# Mutations at the interface between an antibody Fv and an acyl carrier protein

The target, an acyl carrier protein from Hyphomicrobiales: MDKQADVISRLQAIFREELDLPNLQISPQSTPDDVDGWDSLATIRIVAAVEREFDREFEAAQIESIRSVADLISMIAA

The starting antibody Fv: VH: QVQLVQSGAEVKKPGASVKVSCKASGYTFTRGRLNWVRQAPGQGLEWMGEIVPKFGIAYYDEKFQGRVTMTRDTSISTAYMELSRLRSDDTAVYYCARVGEPGNKNFDYWGQGTTVTVSS VL: DIQMTQSPSFLSASVGDRVTITCRASQSIKDSLAWYQQKPEKAPKRLIYKASTLDSGVPSRFSGSGSGTEFTLTISSLQPEDFATYYCQQDWNYPLTFGQGTKLEIK

Co-folded model of the target and the binder:
């Protein structure tokens, strides 16, 4: 499987589920200002889902630094 | 020790393309983020884009969208920046730079720079 | 896009002087600011990140302060090797942007 397409599509599925936006499309440049319902509480739910999906555990400082989908991608890569 | 070594200087004609390489050593290439920054003669620094090498996911400043492609080969720990449809105002030194700390977007190590000259 | 404006663009000072360079952001970037030193024909070198955290190996005469929209780089006692151009960079959000630079010349 292509790893890069897989990561974005898996994140997109998480965002769609957690924000209840079944047709949402995201890109690395997507931000809370661009995506309906992506507030601080939604970020917590999204991060929990990302940790489960990618078998990761993130520190509070990392979570607080999330300002875009690109930040999530980088956190998963680390 | 962390090191980023770039390919040598290039002279190109308008309309051509250039591909600059950046070989990383001294850290786990796939756990980092690499950025490309350029500097025209006598000018300041201009961010071009970022790649996440593990996944090959890249994104660019809008002014370069459609002309720049950032890629990598993880087997040789090397990132690439290709700029197409070159014009004289693309004459610059091109740097690759590594994001230093998780959660930051600033650069602790820089390549030595690659001079690209675009002249008719 | 977040615009970064440095002042002054050019500064001339003597060895031993205290030098201050300012950087202003067009919107709040909290503490997401880095400072770089660049000598002629060299790559930039990071001095400070997160507004005030000194990078390892950087002399203690360098310090950074500020938050929100206004930031300063201070050199407490200027040395001959501090002749360079200095850039601020915001790393709050994409696109990443730099100030236009401050060229520091030693008298």
């Amino acid at each position: 499987m292509d790893k890069q397409a897989d990561v974005i599509s898996r994140l997109q599925a998480i965002f769609r589920e957690e924000l209840d936006l079944p047709n949402l499309q995201i890109s690395p440049q997507s931000t809370p200002d661009d995506v309906d319902g992506w507030d601080s509480l939604a970020t917590i739910r999204i991060v929990a889902a990302v940790e489960r999906e990618f078998d990761r555990e993130f520190e509070a400082a990392q979570i607080e630094s999330i300002r875009s989908v690109a930040d999530l991608i980088s956190m998963i890569a680390a | 020790q962390v090191q980023l070594v770039q390919s040598g200087a290039e002279v190109k004609k308008p309309g051509a393309s250039v591909k600059v390489s950046c070989k990383a050593s001294g850290y786990t290439f796939t756990r980092g983020r690499l950025n490309w920054v350029r500097q025209a003669p006598g000018q300041g620094l201009e961010w071009m884009g970022e790649i996440v090498p593990k996944f090959g996911i890249a994104y660019y400043d809008e002014k370069f969208q459609g002309r720049v492609t950032m890629t990598r080969d993880t087997s040789i720990s090397t990132a690439y920046m290709e700029l197409s449809r070159l014009r004289s105002d693309d004459t610059a030194v091109y740097y690759c730079a590594r994001v230093g700390e998780p959660g930051n977007k600033n650069f602790d190590y820089w390549g030595q720079g690659t001079t690209v000259t675009v002249s008719s | 896009d977040i615009q970064m404006t440095q002042s002054p663009s050019f500064l001339s000072a003597s060895v031993g002087d205290r030098v201050t360079i300012t950087c202003r952001a067009s919107q709040s970037i909290k503490d997401s600011l880095a400072w770089y030193q660049q000598k002629p024909e060299k790559a930039p070198k990071r001095l400070i990140y997160k507004a005030s955290t000194l990078d390892s190996g950087v002399p203690s005469r360098f310090s950074g302060s500020g938050s929100g929209t206004e930031f300063t780089l201070t050199i407490s006692s200027l040395q001959p090797e501090d002749f360079a151009t200095y850039y601020c960079q915001q790393d709050w959000n994409y696109p990443l942007t730099f100030g236009q630079g401050t060229k520091l010349e030693i008298k």

Binder residues are labelled heavy or light, and all others belong to the target. Numbering is sequential along each chain.

The site is largely helical. V7, I8, I73, I76 and A77 form a nonpolar patch facing CDR-H2, while the polar R67, S68 and D71 lie toward CDR-H3 and the light chain. All complexes here are modelled, and the outcomes drawn from them are predictions, not measurements.

## Round 1: heavy T30Y and F55Q

Heavy T30Y with heavy F55Q is predicted to be strongly deleterious, so the start remains the running best. Heavy F55 rests against V7, I73, I76 and A77, whereas heavy T30 only grazes A77. The variant cannot be placed reliably. A polar amide probably suits this patch poorly, although either mutation could contribute.

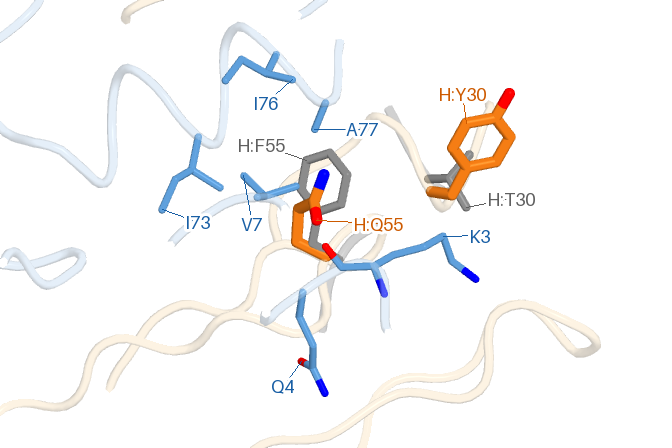
Heavy F55Q and T30Y overlaid on the earlier pose near V7, I73, I76 and A77, with old side chains gray, new ones orange and target residues blue. In every panel, a dashed line is a polar contact in that particular model; only those that persist from model to model count as bonds in the text.

## Round 2: heavy R31D and K105R

The model finds heavy R31D with heavy K105R about neutral, and neither is kept. Arginine at heavy 105 preserves the salt bridge to D71 and, like lysine, sits near the positive R67. Heavy 31 stays at the fringe by A78. Added contacts elsewhere, including a backbone hydrogen bond between light W92 and R67, bring no net gain.

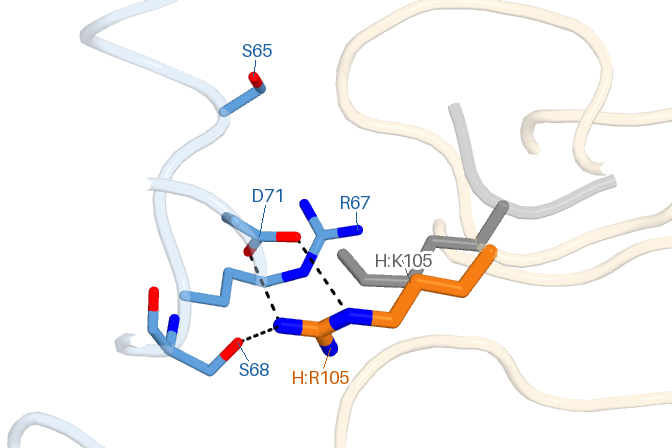
Heavy K105R beside R67, S68 and D71.

## Round 3: heavy G56A and light Y94Q

With heavy G56A and light Y94Q, the Fv is less likely to bind, by the model, and the start stands. Heavy G56 originally skims Q4, and light Y94 leans on A70. No dependable pose emerges for the variant, so the cause could lie in a restricted loop backbone, the replaced ring or both.

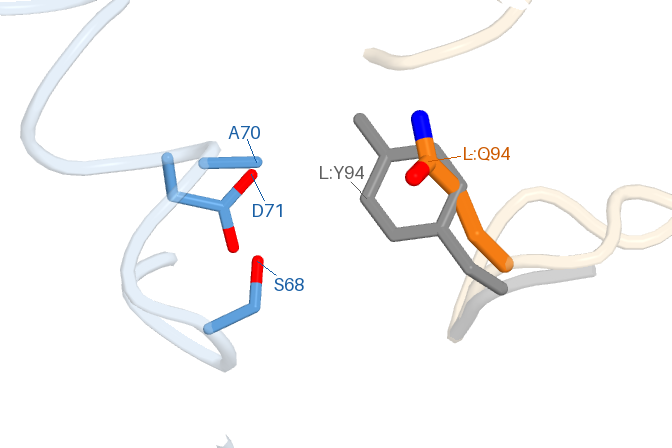
Light Y94Q overlaid on the earlier pose near S68, A70 and D71.

## Round 4: heavy V52I

Heavy V52I is predicted to be beneficial and gives the new running best. Valine touches I73, and isoleucine holds that contact while also reaching A70. The extra carbon plausibly fills space against the helix without changing the branched, nonpolar character of the position.

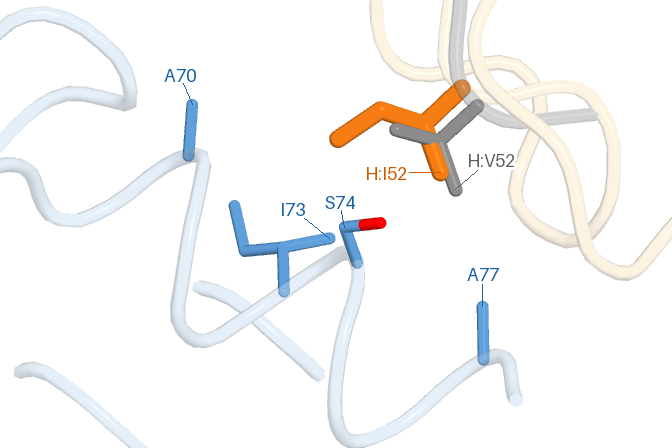
Heavy V52I against A70, I73 and S74.

## Round 5: heavy F55T and G103S

Combining heavy F55T and G103S makes binding much less likely, by the model, and the pair is dropped. Heavy F55 covers Q4, V7, I73, I76 and A77, while heavy G103 brushes S65 and R67. The variant's placement is uncertain. Threonine seems too short to span the ring's footprint, but its effect cannot be separated from the serine's.

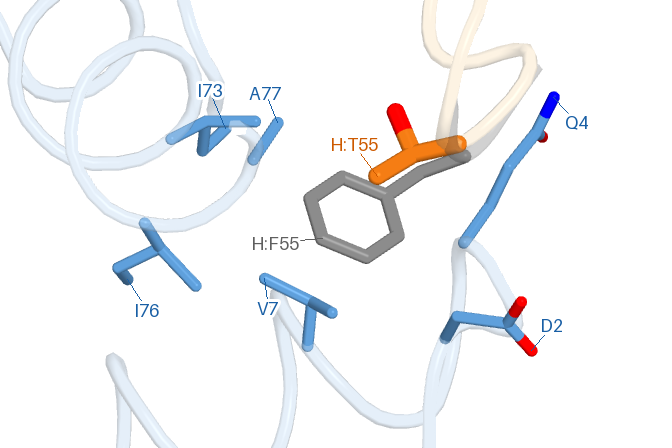
Heavy F55T with V7, I73, I76 and A77.

## Round 6: heavy K105R and light S32Y

For heavy K105R with light S32Y, the prediction is beneficial, and both join the running best. Light Y32 keeps the serine's hydrogen bond to R67 and also lies against that residue, as aromatic rings often do with arginine. Heavy R105 retains the D71 salt bridge, touches R67 despite their like charges, and hydrogen bonds to S68. Light W92 gains a backbone hydrogen bond to R67. Closer enclosure of R67 may explain the pair's advantage.

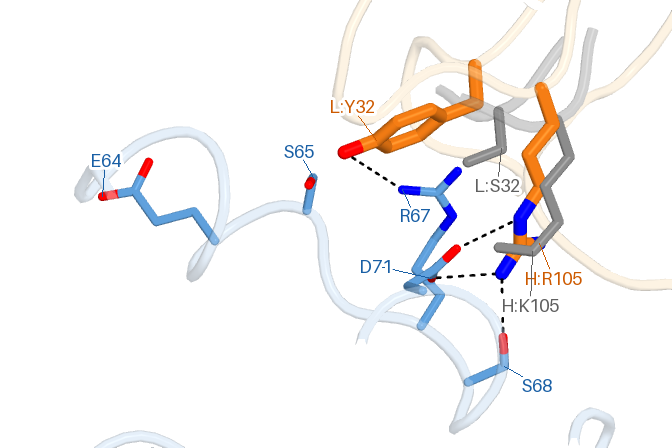
Heavy K105R and light S32Y around R67, S68 and D71.

## Round 7: heavy T30S and light Y94T

The variant carrying heavy T30S and light Y94T is more likely to bind, by the model, and becomes the running best. Heavy 30 gives up its faint touch on A77, light 94 leaves A70, and neither new residue contacts the target consistently. R67 also loses its packing with heavy R105 and its hydrogen bond with light Y32. These contacts do not explain the gain.

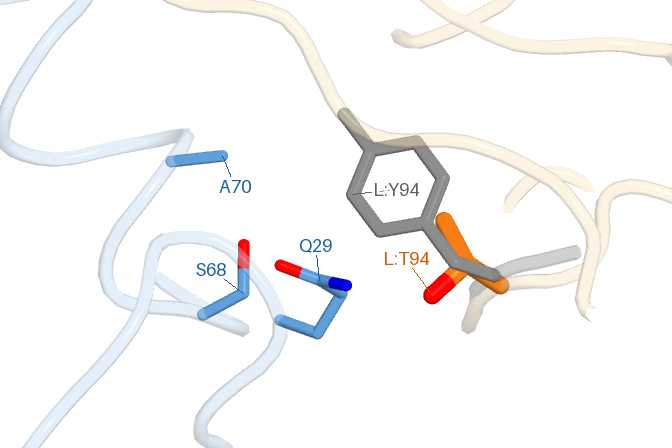
Light Y94T near Q29, S68 and A70.

## Round 8: heavy R105V

Heavy R105V is predicted to be deleterious, so arginine stays. Valine scarcely reaches D71 and cannot form a salt bridge. Pairing with that carboxylate appears to be worth more than any relief from removing a positive charge near R67.

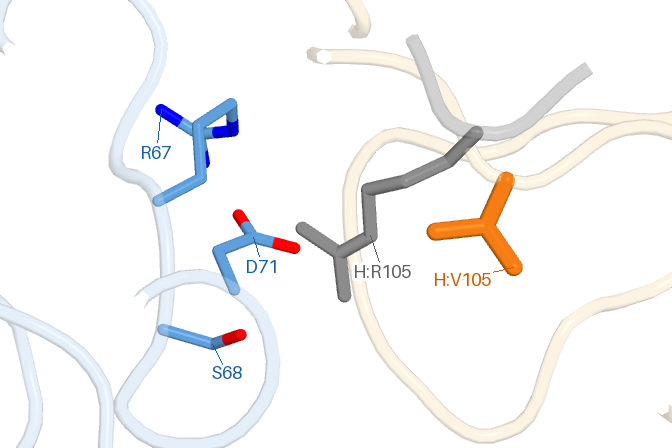
Heavy R105V beside R67, S68 and D71.

## Round 9: heavy F55L

By the model, heavy F55L leaves the Fv far less likely to bind, and it is set aside. Leucine still meets V7 and A77 but loses I73 and I76, and heavy R31 comes away from A78. This single mutation suggests that hydrophobicity is not enough, and that the patch needs the breadth of the ring.

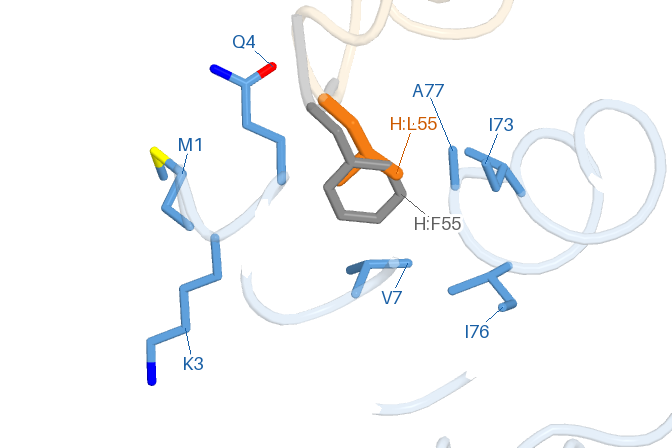
Heavy F55L facing V7, I73, I76 and A77.

## Round 10: heavy K54V and G103Y

Together, heavy K54V and G103Y are predicted to be deleterious, leaving the running best unchanged. Valine preserves the lysine's contact with A77. Tyrosine meets Q62 and S65, but the glycine's backbone hydrogen bond to R67 disappears. That exchange may be unfavorable, though a cost from the valine is also possible.

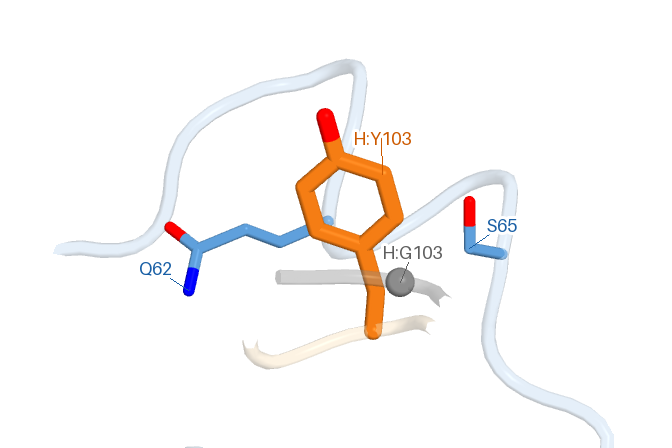
Heavy G103Y next to Q62 and S65.

## Round 11: heavy R33F

Heavy R33F sharply lowers the modelled likelihood of binding and is rejected. The arginine forms a salt bridge with D71 and rests on S74, whereas the variant has no trustworthy pose. Phenylalanine offers bulk without charge, which probably leaves D71 short of a partner.

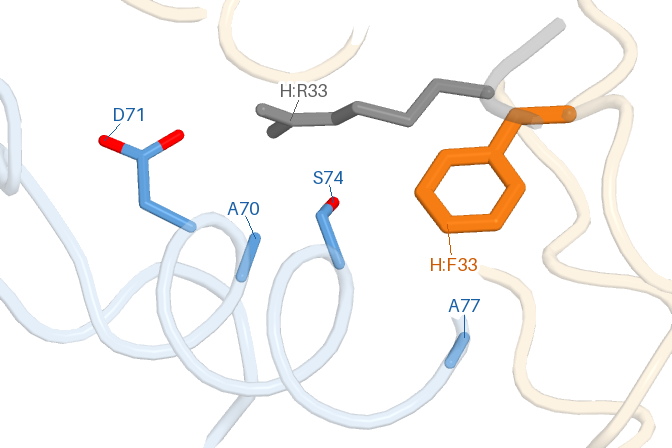
Heavy R33F near D71 and S74.

## Round 12: heavy R31S and R105K

The prediction for heavy R31S with heavy R105K is roughly neutral, and the running best holds. Serine maintains the contact with A78, lysine maintains the bridge to D71, and light Y32 regains its hydrogen bond to R67. Either basic residue seems able to serve at heavy 105.

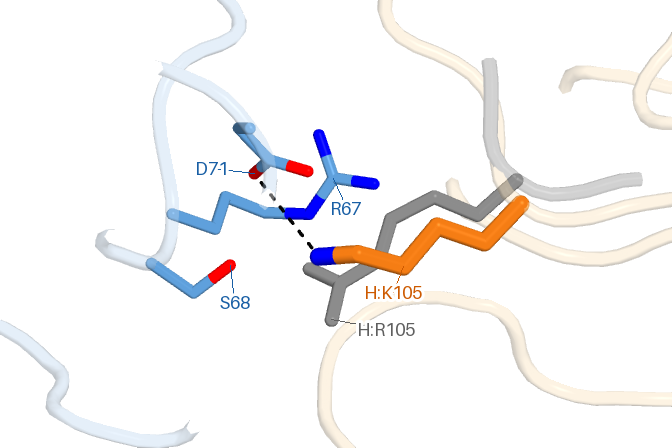
Heavy R105K with R67, S68 and D71.

## Round 13: heavy I57F

Heavy I57F is predicted to be strongly deleterious and is not carried forward. Both side chains touch Q4, I8, P28 and I73, so the contacts alone do not account for the loss. A rigid ring may fit poorly in a space that accommodates isoleucine.

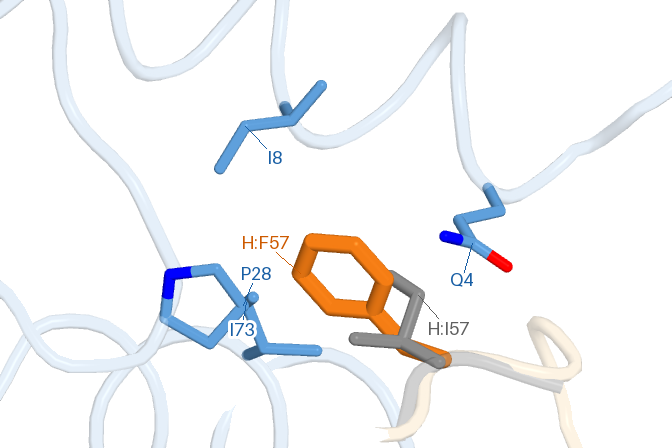
Heavy I57F among Q4, I8, P28 and I73.

## Round 14: heavy G103I

After heavy G103I, binding is less likely, by the model, so glycine remains. Isoleucine keeps the backbone hydrogen bond to R67 and adds contacts with S65 and M75. Crowding or backbone strain from a branched side chain may outweigh the extra packing.

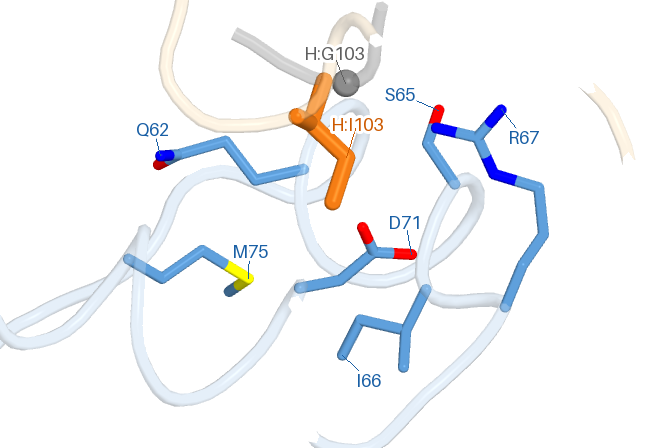
Heavy G103I near S65, R67 and M75.

## Round 15: heavy K54V and I57V

The model rates heavy K54V with heavy I57V as highly deleterious, and both are discarded. Heavy 54 still touches A77. At heavy 57, valine retains Q4, P28 and I73 but falls short of I8. A gap in the nonpolar packing is a plausible cause, although neither mutation is tested alone.

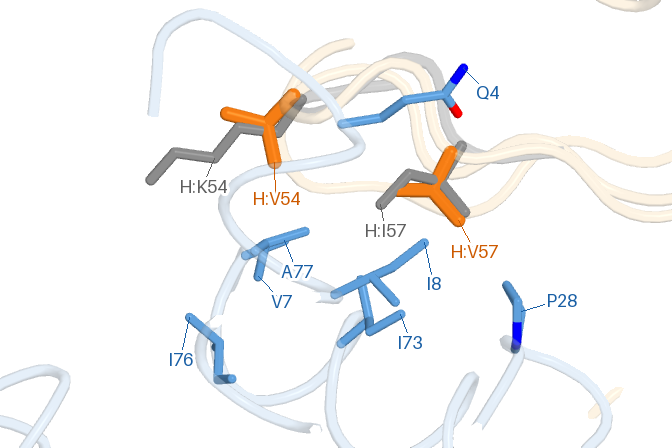
Heavy I57V and K54V with Q4, I8, P28, I73 and A77.

## Round 16: heavy G103L

Heavy G103L makes the Fv much less likely to bind, by the model, and is not retained. Leucine keeps the backbone bond to R67 and reaches Q62, S65, D71 and M75. Elsewhere, heavy I57 gains V7 and heavy Y60 gains a backbone hydrogen bond to Q29, while heavy R31 loses A78 and heavy I52 loses S74. These scattered changes suggest that the bulk shifts the interface, and it may also crowd the charged D71.

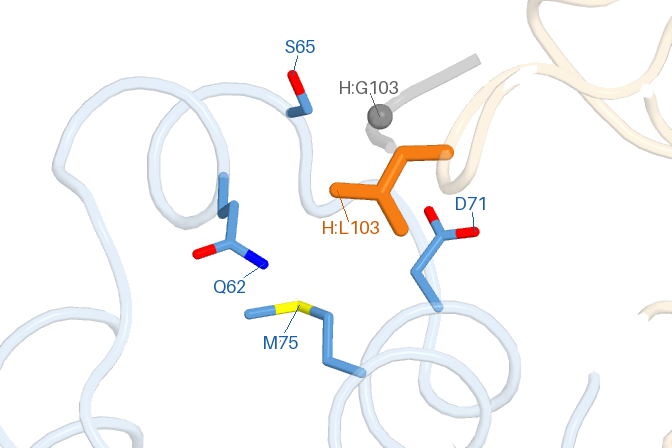
Heavy G103L against Q62, S65, D71 and M75.

## Round 17: heavy K54M

Heavy K54M is predicted to be about neutral, so the running best keeps its lysine. Methionine lies against A77 just as lysine does. The position probably uses the long, flexible chain more than the terminal charge.

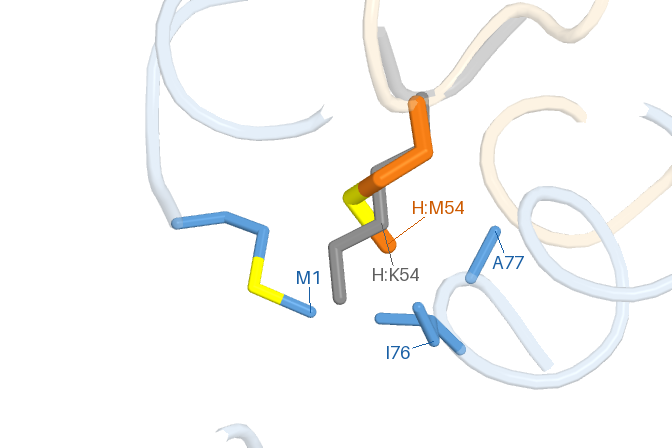
Heavy K54M near M1, I76 and A77.

## The resulting design

The overall best is the design from round 7, carrying heavy T30S, V52I and K105R with light S32Y and Y94T. By the model, it is far more likely to bind than the start, and its interface is predicted with confidence.

Its sequence: VH: QVQLVQSGAEVKKPGASVKVSCKASGYTFSRGRLNWVRQAPGQGLEWMGEIIPKFGIAYYDEKFQGRVTMTRDTSISTAYMELSRLRSDDTAVYYCARVGEPGNRNFDYWGQGTTVTVSS VL: DIQMTQSPSFLSASVGDRVTITCRASQSIKDYLAWYQQKPEKAPKRLIYKASTLDSGVPSRFSGSGSGTEFTLTISSLQPEDFATYYCQQDWNTPLTFGQGTKLEIK

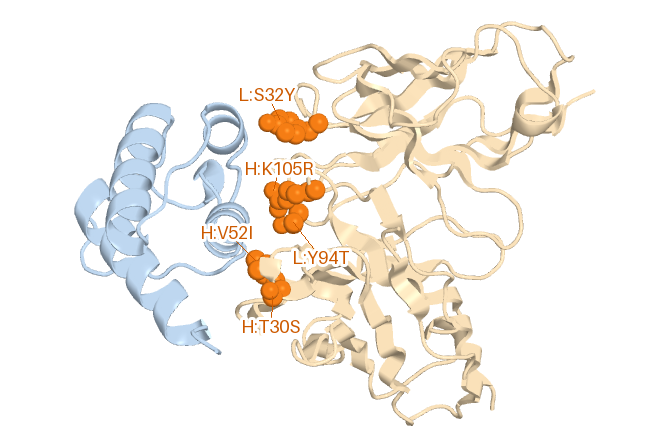
The final complex, with the target pale blue, the binder pale orange and side chains that differ from the start as orange spheres.

## What the target wants from a binder

On the nonpolar patch, the predictions favor closely matched shapes: phenylalanine at heavy 55 across V7, I73, I76 and A77, isoleucine at heavy 57 reaching I8, and isoleucine at heavy 52 against I73.

On the polar side, they favor positive partners for D71, with arginine at heavy 33 and arginine or lysine at heavy 105. R67 is held by light Y32 and W92, with backbone hydrogen bonds involving heavy G103 and light D91 and W92. Light Y32, light T94 and heavy S30 are favored only as members of pairs. At the rim, heavy 54 accepts lysine or methionine, and heavy 31 appears tolerant.

The predictions argue against shrinking heavy 55, putting phenylalanine at heavy 57, removing either charge beside D71, or adding bulk at heavy 103, where larger residues touch more of the target yet fare worse than glycine.